# Nanobody design review: a HicB-like antitoxin

The target was the HicB-like antitoxin of toxin-antitoxin system domain-containing protein.

Target sequence, possibly a single domain: MIELEYSLIIEATEEPDYFGFYSPDLEGFTGIGHSVEDCLYKAKWGMIEHVDLLKEQGLPVPPKNPDPKIIIQNEQRLESVTS

Starting nanobody, numbered sequentially along the chain: EVQLVESGGGLVQPGGSLRLSCAASGRSISRYLLAWYRQAPGKGRELVAGISVFGRTFYADSVKGRFTISRDNAKNTLYLQMNSLRPEDTAVYYCAAAEETGGLVILFRPEYFDYWGQGTLVTVSS

The two are predicted to dock like this:
């Protein structure tokens, strides 16, 4: 079982090997994975790296989420300038 | 392998608006994380805005509410709408693209970006 310190949203697409992910707890944390398992793996290590980079830059580290969620949902295309 | 070319820079008055474009060729940008960076004279490159492959946007605090990043995958183009421009926005603006994005930080650290344009100059001056 993967335990995360922050919530993770995994976005599934119609393509079987293409997933997005982000965290509502970590501004600017986003990535791409080839499966749910790949997203979880990348998110686990990516969150550690994200926090380490915040510390390195002297920026505030968001407090650990006391009840982190892992949610899988359909992709949600946000704002676009396409006509 | 993807090539990026910025356009739309120029001289503008404080309070004015500009729209930058970044045309991509070679490959579709639909699976890239994209960003705008800028570099003022004598300073390092700093993130202005980023947009994920699914359209989630991130902005530097200095431009929030004034700048809007967007992408048009069908036209293979990234945009930056800049409103309420200030003299401190004067810089060379670069577009950047990253194919692999696991572990991105809040500011889209420039080491994560594989492809860069050559830049377009924006000057905000009375």
């Amino acid at each position: 079982m993967i335990e995360l310190e922050y919530s993770l949203i995994i976005e599934a697409t119609e393509e079987p090997d293409y997933f997005g992910f982000y965290s509502p707890d970590l501004e600017g944390f986003t990535g791409i994975g080839h499966s749910v398992e790949d997203c979880l793996y990348k998110a686990k290590w990516g969150m550690i790296e994200h926090v380490d980079l915040l510390k390195e830059q002297g920026l505030p580290v968001p407090p650990k989420n006391p009840d982190p969620k892992i949610i899988i949902q359909n992709e949600q295309r946000l704002e676009s300038v396409t006509s | 392998e993807v090539q990026l070319v910025e356009s739309g820079g120029g001289l503008v008055q404080p309070g004015g608006s500009l729209r930058l474009s970044c045309a991509a060729s070679g490959r579709s940008i639909s699976r890239y994380l994209l960003a705008w960076y800028r570099q003022a004279p004598g300073k390092g490159r700093e993130l202005v805005a980023g947009i994920s492959v699914f359209g989630r946007t991130f902005y530097a605090d200095s431009v929030k509410g004034r700048f809007t990043i967007s992408r048009d995958n069908a036209k293979n183009t990234l945009y930056l709408q800049m409103n309420s421009l200030r003299p401190e926005d004067t810089a060379v603006y670069y577009c950047a693209a990253a194919e692999e994005t696991g572990g991105l930080v809040i500011l889209f650290r420039p080491e994560y970006f594989d492809y860069w344009g050559q830049g377009t100059l924006v000057t905000v001056s009375s």

All structures and binding effects here were predicted by a model, and experiments might show otherwise.

## 1. Tyr32 to Asn, Thr101 to Asp, Leu104 to Gly

In the starting binder, Tyr32 (CDR1) and Thr101 (CDR3) had no steady target contact, while Leu104 (CDR3) grazed target Phe29 and Thr30. Together the edits were predicted to improve binding, and this variant became the reference, the design carried forward for editing and comparison.

Asn32 stayed free, Asp101 brushed target Lys42, Gly104 brushed target Thr30, and binder Arg109 gained a salt bridge to target Glu49. Removing bulk may have helped CDR3 settle, but no edit was isolated.

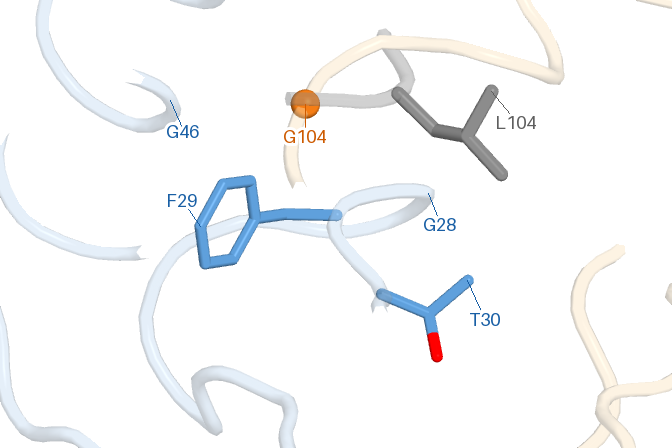
Leu104 to Gly near target Phe29 and Thr30, with the old side chain gray, the new one orange and target residues blue. Here and below, any dashes link polar atoms that lie close in one sampled model; some don't hold up in repeat predictions, and the text doesn't count them.

## 2. Tyr59 to His

Binder Tyr59 in CDR2 only just reached target Glu27. Histidine came out level in the prediction, and the reference stood. His59 made no steady contact, suggesting that the original touch mattered little.

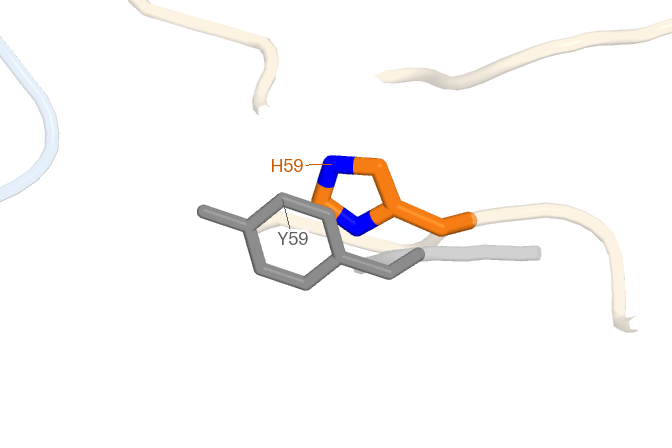
Tyr59 to His, with no target residue close enough to draw.

## 3. Arg56 to Trp, Gly104 to Thr, Arg109 to Trp

Binder Arg56 in CDR2 rested on target Tyr22, and Gly104 grazed target Thr30. Binder Arg109 paired with Glu49 and lay against Leu53 on a target helix. The variant came out behind in the prediction and was dropped.

Trp56 kept target Tyr22, Trp109 met target Leu53 and Gln57, and Thr104 pressed against target Phe21, Phe29 and Gly46. The binder shifted, perhaps to accommodate the added bulk, and its Val53 lost packing against target Ile32.

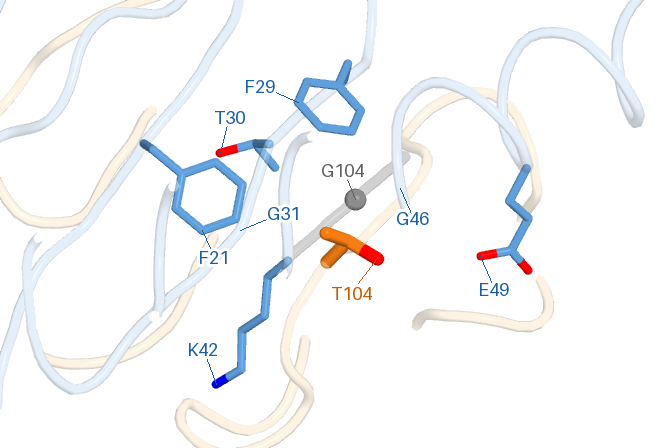
Gly104 to Thr near target Phe21, Phe29 and Gly46, with the old binder overlaid on the new pose.

## 4. Arg31 to Leu, Leu107 to Thr, Arg109 to Ile

Binder Arg31 in CDR1 formed a salt bridge with target Glu15 and leaned on target Tyr18. In CDR3, Leu107 covered target Gly28, and Arg109 engaged target Glu49 and Leu53. These edits were predicted to impair binding severely and were discarded.

The binder could not be placed reliably, leaving its new contacts unknown. Losing both positive charges opposite glutamates was a plausible cause.

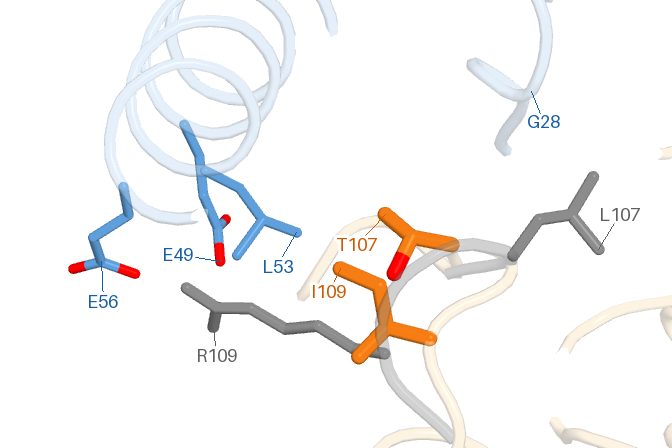
Leu107 to Thr and Arg109 to Ile, overlaid on the earlier pose, near target Gly28, Glu49, Leu53 and Glu56.

## 5. Arg31 to Leu, Arg56 to Tyr

Binder Arg31 contacted target Glu15 and Tyr18, while Arg56 lay on target Tyr22. The pair of edits came out far behind in the prediction and was not kept.

No dependable binding geometry emerged. Leucine cannot pair with glutamate, and its recurrence cast suspicion on position 31, although the edit at 56 could also have contributed.

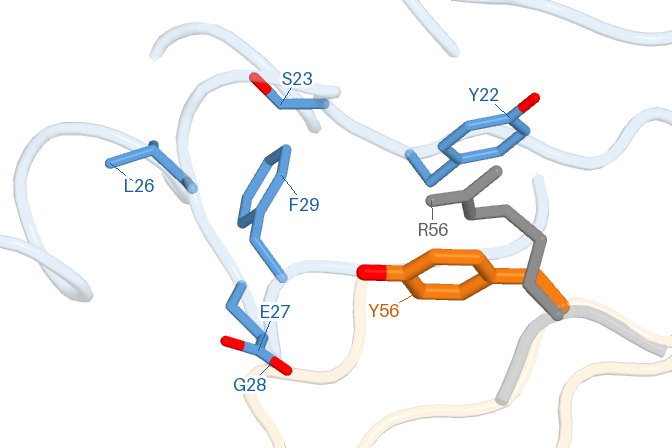
Arg56 to Tyr beside target Tyr22, Glu27 and Gly28.

## 6. Phe54 to Tyr, Phe58 to His, Phe108 to Ile

In CDR2, Phe54 sat among target Glu11, Thr13, Tyr18 and Gly20, and Phe58 covered target Glu27 and Gly28. Phe108 in CDR3 met target His50. The combination was predicted to impair binding greatly, so the reference stayed.

The modelled complex was too uncertain to read. Altering the polarity or shape of these aromatic side chains may have disrupted packing in several places.

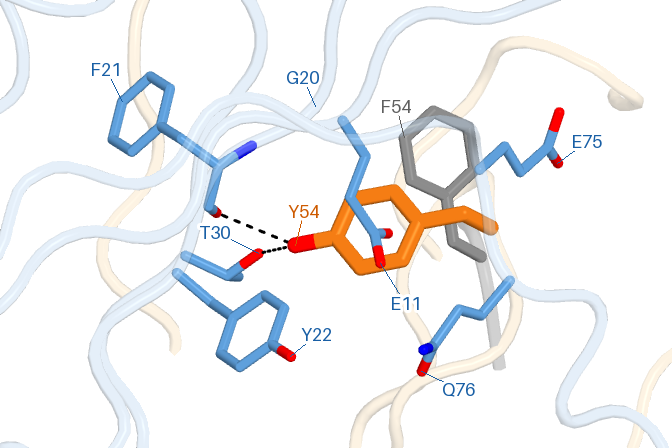
Phe54 to Tyr near target Glu11, Gly20, Tyr22 and Glu75.

## 7. Arg109 to Tyr

Binder Arg109 combined a salt bridge to target Glu49 with packing against target Leu53. Tyrosine left predicted binding about the same and was not adopted.

The ring retained the contact with target Leu53, which binder Ile106 now also reached. The salt bridge seemed dispensable, or replaceable by nonpolar contact.

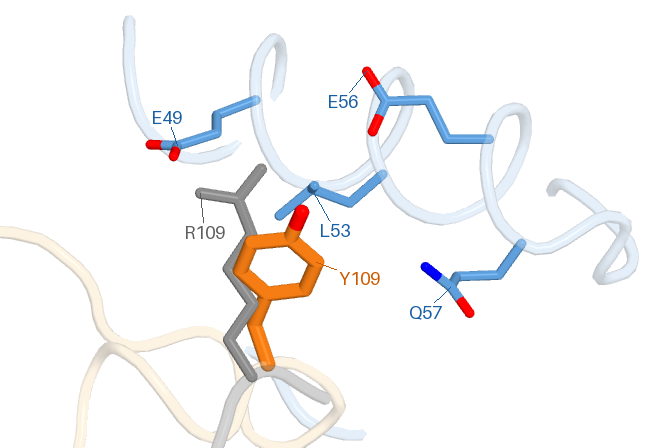
Arg109 to Tyr facing target Glu49, Leu53, Glu56 and Gln57.

## 8. Ser52 to Thr

Binder Ser52 in CDR2 lightly touched Thr30 on a target strand. The edit came out behind in the prediction and was set aside.

Thr52 sat more firmly against target Thr30, while binder Val53 lost its packing on target Ile32. The extra methyl group may have crowded a close approach between loop and strand.

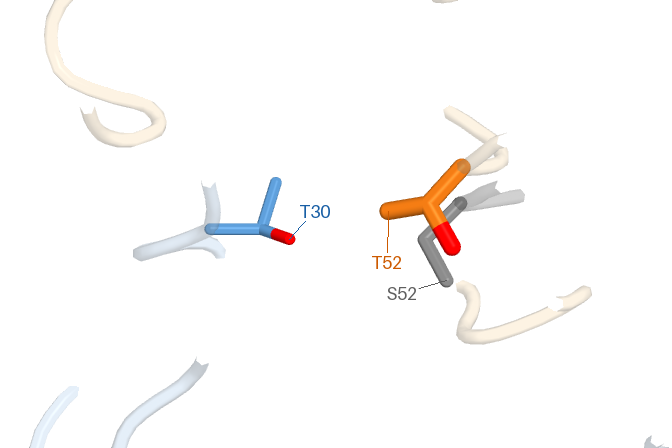
Ser52 to Thr beside target Thr30.

## 9. Val105 to Tyr, Phe108 to Ser, Arg109 to Leu

Within CDR3, Val105 skimmed target Gly28, Phe108 rested on target His50, and Arg109 held target Glu49 and Leu53. The edits were predicted to impair binding and were not retained.

Tyr105 reached target Phe21 and Gly46, Ser108 met target Leu53, and Leu109 had no steady partner. The new ring apparently did not compensate for a reduced hold on the helix, though the effects could not be separated.

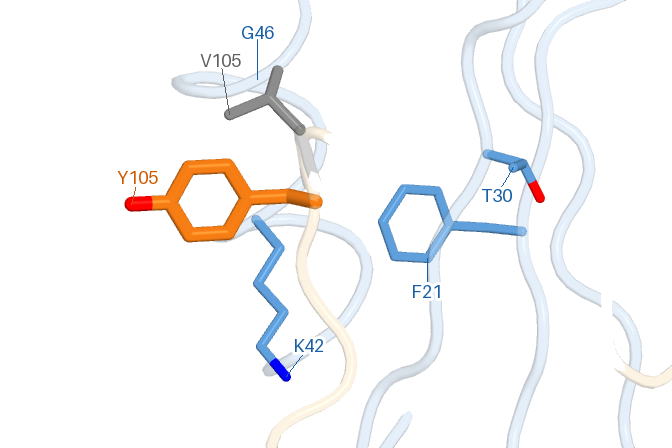
Val105 to Tyr near target Phe21 and Gly46, with the old binder overlaid on the new pose.

## 10. Phe54 to Tyr, Tyr59 to Asn, Gly104 to Val

Binder Phe54 nestled against target Glu11, Thr13, Tyr18 and Gly20, while Tyr59 and Gly104 grazed target Glu27 and Thr30, respectively. This variant came out far behind in the prediction and was dropped.

Its placement was unreliable, as in variant 6, which shared Tyr54. The site may lack room for a hydroxyl, but that edit was never tested alone.

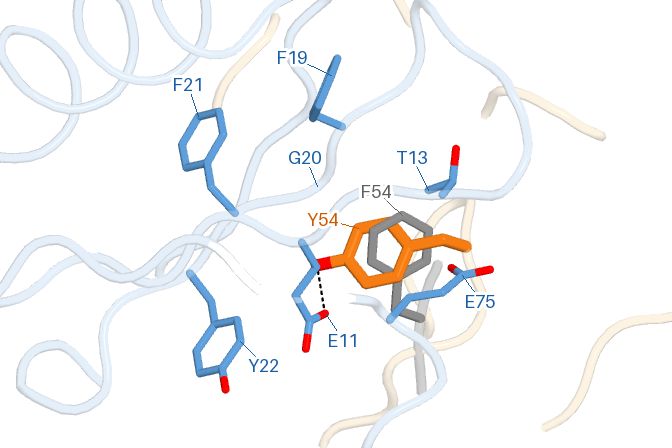
Phe54 to Tyr among target Glu11, Thr13, Phe19 and Gly20.

## 11. Gly103 to Thr

Binder Gly103 in CDR3 made glancing contact with target Gly31 and Lys42. Predicted binding was essentially unchanged, and glycine stayed.

Thr103 brushed target Lys42, and binder Arg109 lost its bridge to target Glu49. This version of the loop appeared able to accommodate a side chain.

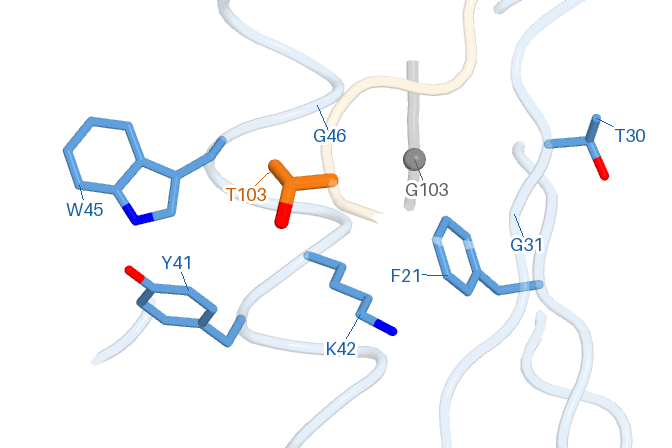
Gly103 to Thr near target Gly31, Lys42 and Trp45.

## 12. Val53 to Ala, Arg56 to Lys, Gly104 to Met

Binder Val53 lay against target Ile32, Arg56 against target Tyr22, and Gly104 loosely against target Thr30. The set was predicted to impair binding, leaving the reference in place.

Ala53 grazed target Tyr18, Lys56 kept target Tyr22, and Met104 reached target Phe29 and Gly46. Binder Gly103 gained a backbone hydrogen bond with target Ile32, but Phe54 lost its packing on target Glu11. As in variant 3, either enlarging 104 or replacing Arg56 could have been responsible.

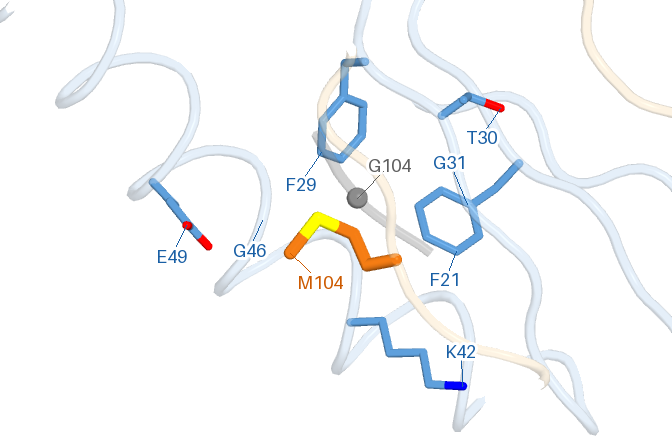
Gly104 to Met near target Phe29 and Gly46, with the old binder overlaid on the new pose.

## 13. Ser30 to Gln, Val53 to Ala

Binder Ser30 in CDR1 had no steady partner, and Val53 rested on target Ile32. The variant came out ahead in the prediction and became the reference.

Gln30 remained free, and Ala53 only skimmed target Tyr18 and Ile32. Elsewhere, binder Arg56 gained a hydrogen bond to target Gln76, framework Ser70 met target Ser80, and Arg109 lost its bridge to target Glu49. A smaller residue at 53 may have eased contact with the target's C-terminal tail, although Gln30 could share the credit.

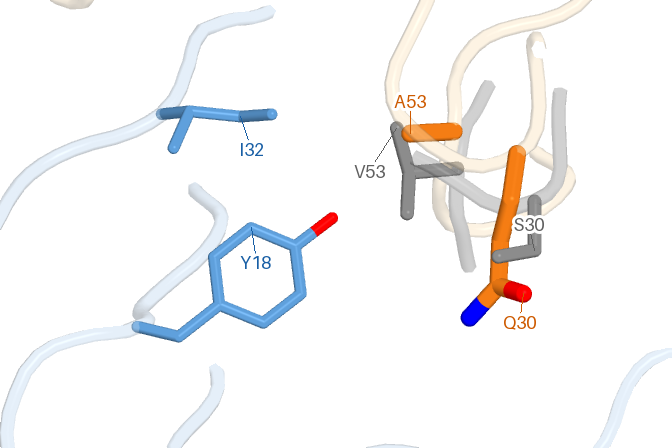
Val53 to Ala and Ser30 to Gln, with target Tyr18 and Ile32.

## 14. Gly102 to Pro

Binder Gly102 in CDR3 had no lasting contact with the target. Proline was predicted to improve binding and was carried into the reference.

Pro102 merely brushed target Lys42, but neighboring Asp101 now packed against Gly31 and Ile32 on the target strand. Proline restricts the backbone and probably helped hold the loop in a suitable shape.

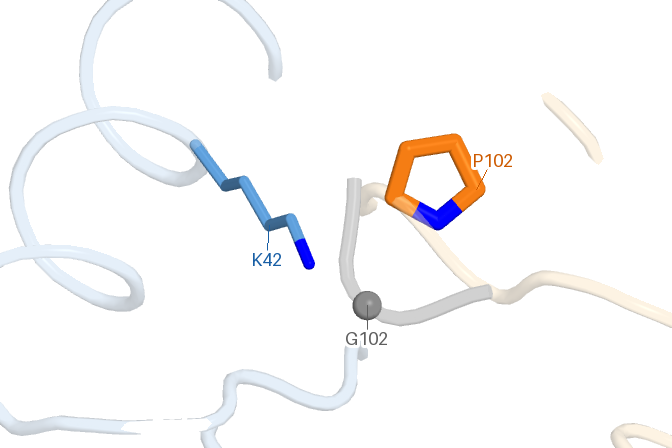
Gly102 to Pro near target Lys42, with the old binder overlaid on the new pose.

## 15. Arg31 to Lys

Binder Arg31 still paired with target Glu15 and leaned on target Tyr18. Lysine came out even in the prediction, so arginine remained.

Lys31 reproduced both interactions, suggesting that a positive charge on a long side chain was sufficient.

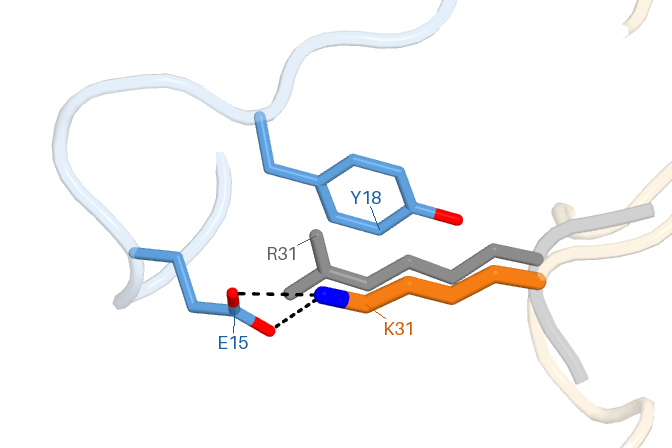
Arg31 to Lys beside target Glu15 and Tyr18.

## 16. Gly103 to Ser

Binder Gly103 now lightly touched target Phe21, Thr30, Gly31 and Gly46. Serine was predicted to impair binding sharply and was rejected.

Ser103 grazed target Lys42 and Glu49 instead, and binder Ile51, Gly55 and Ser70 all lost their interactions with target Ser80. Since the larger threonine had been tolerated earlier, the need for glycine probably arose with the intervening edits, perhaps the adjacent Pro102.

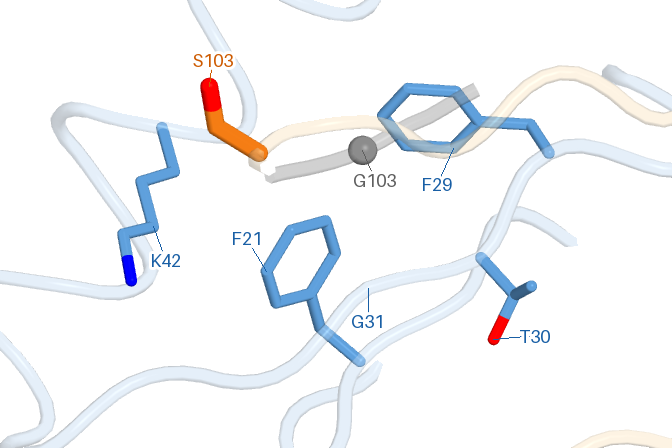
Gly103 to Ser near target Phe21, Thr30, Gly31 and Lys42.

## 17. Asp101 to Gln

Binder Asp101 lay against target Gly31 and Ile32, with a backbone-to-backbone hydrogen bond to the latter. Glutamine came out far behind in the prediction and was not kept.

Gln101 only skimmed target Thr30, Gly31 and Ile32, without that bond. The longer, neutral side chain may have disturbed the loop shape needed for backbone pairing.

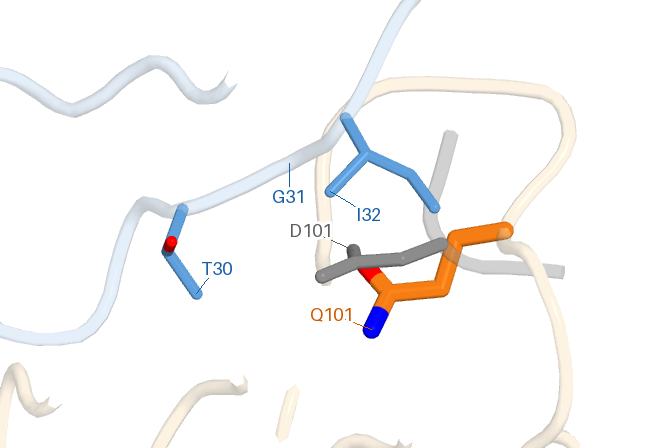
Asp101 to Gln alongside target Thr30, Gly31 and Ile32.

## 18. Arg56 to Met

Binder Arg56 hydrogen-bonded to target Tyr22 and Gln76 and rested against target Tyr22 and Leu78. Methionine was predicted to impair binding heavily, and the reference held.

Met56 retained only the packing on target Tyr22. The binder moved, and its Ile51, Gly55 and Ser70 lost their hold on target Ser80. Methionine's side chain cannot donate arginine's hydrogen bonds, which likely helped position the tail.

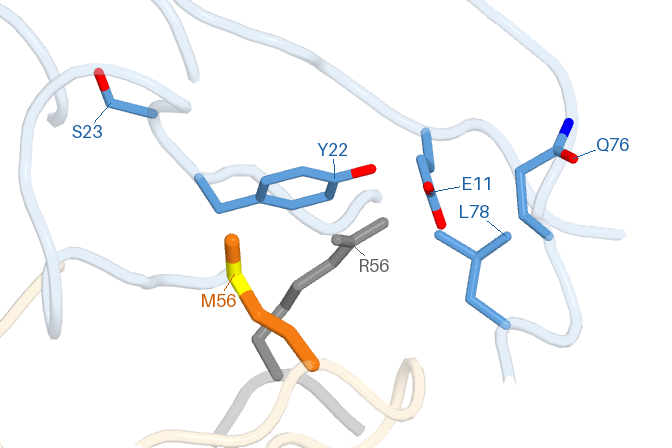
Arg56 to Met near target Tyr22, Gln76 and Leu78.

## The resulting design

Variant 14 was the best overall and came out far ahead of the start in the prediction. It carried Ser30 to Gln, Tyr32 to Asn, Val53 to Ala, Thr101 to Asp, Gly102 to Pro and Leu104 to Gly.

Final sequence: EVQLVESGGGLVQPGGSLRLSCAASGRSIQRNLLAWYRQAPGKGRELVAGISAFGRTFYADSVKGRFTISRDNAKNTLYLQMNSLRPEDTAVYYCAAAEEDPGGVILFRPEYFDYWGQGTLVTVSS

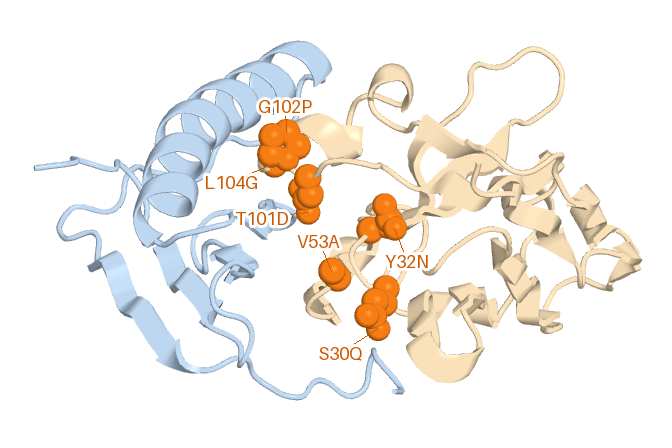
The whole final complex, with the target pale blue, the binder pale orange and side chains that differ from the start as orange spheres.

## What this target wants from a binder

The predictions favored a compact CDR3 against target Gly31 and Ile32, with Asp101 pairing through its backbone, followed by proline at 102 and glycine at 103. They also favored binder Arg56, whose hydrogen bonds linked target Tyr22 and Gln76. In the final model, the backbones of binder Gly55, Arg71 and Asn73 held the target's tail at Ser80 and Thr82.

Arginine or lysine suited binder position 31, opposite target Glu15, and arginine or tyrosine suited 109, against target Leu53. Combined edits gave weaker support for phenylalanine at 54, on the target patch around Tyr18 and Gly20, and for small residues at 53 and 104.

The predictions disfavored threonine at binder position 52, methionine at 56, glutamine at 101 and, in the final loop, serine at 103. Every combination containing Leu31, Tyr54 or a replacement for Gly104 also fell behind. Overall, they appeared to favor loop shape and well-placed polar contacts over added bulk.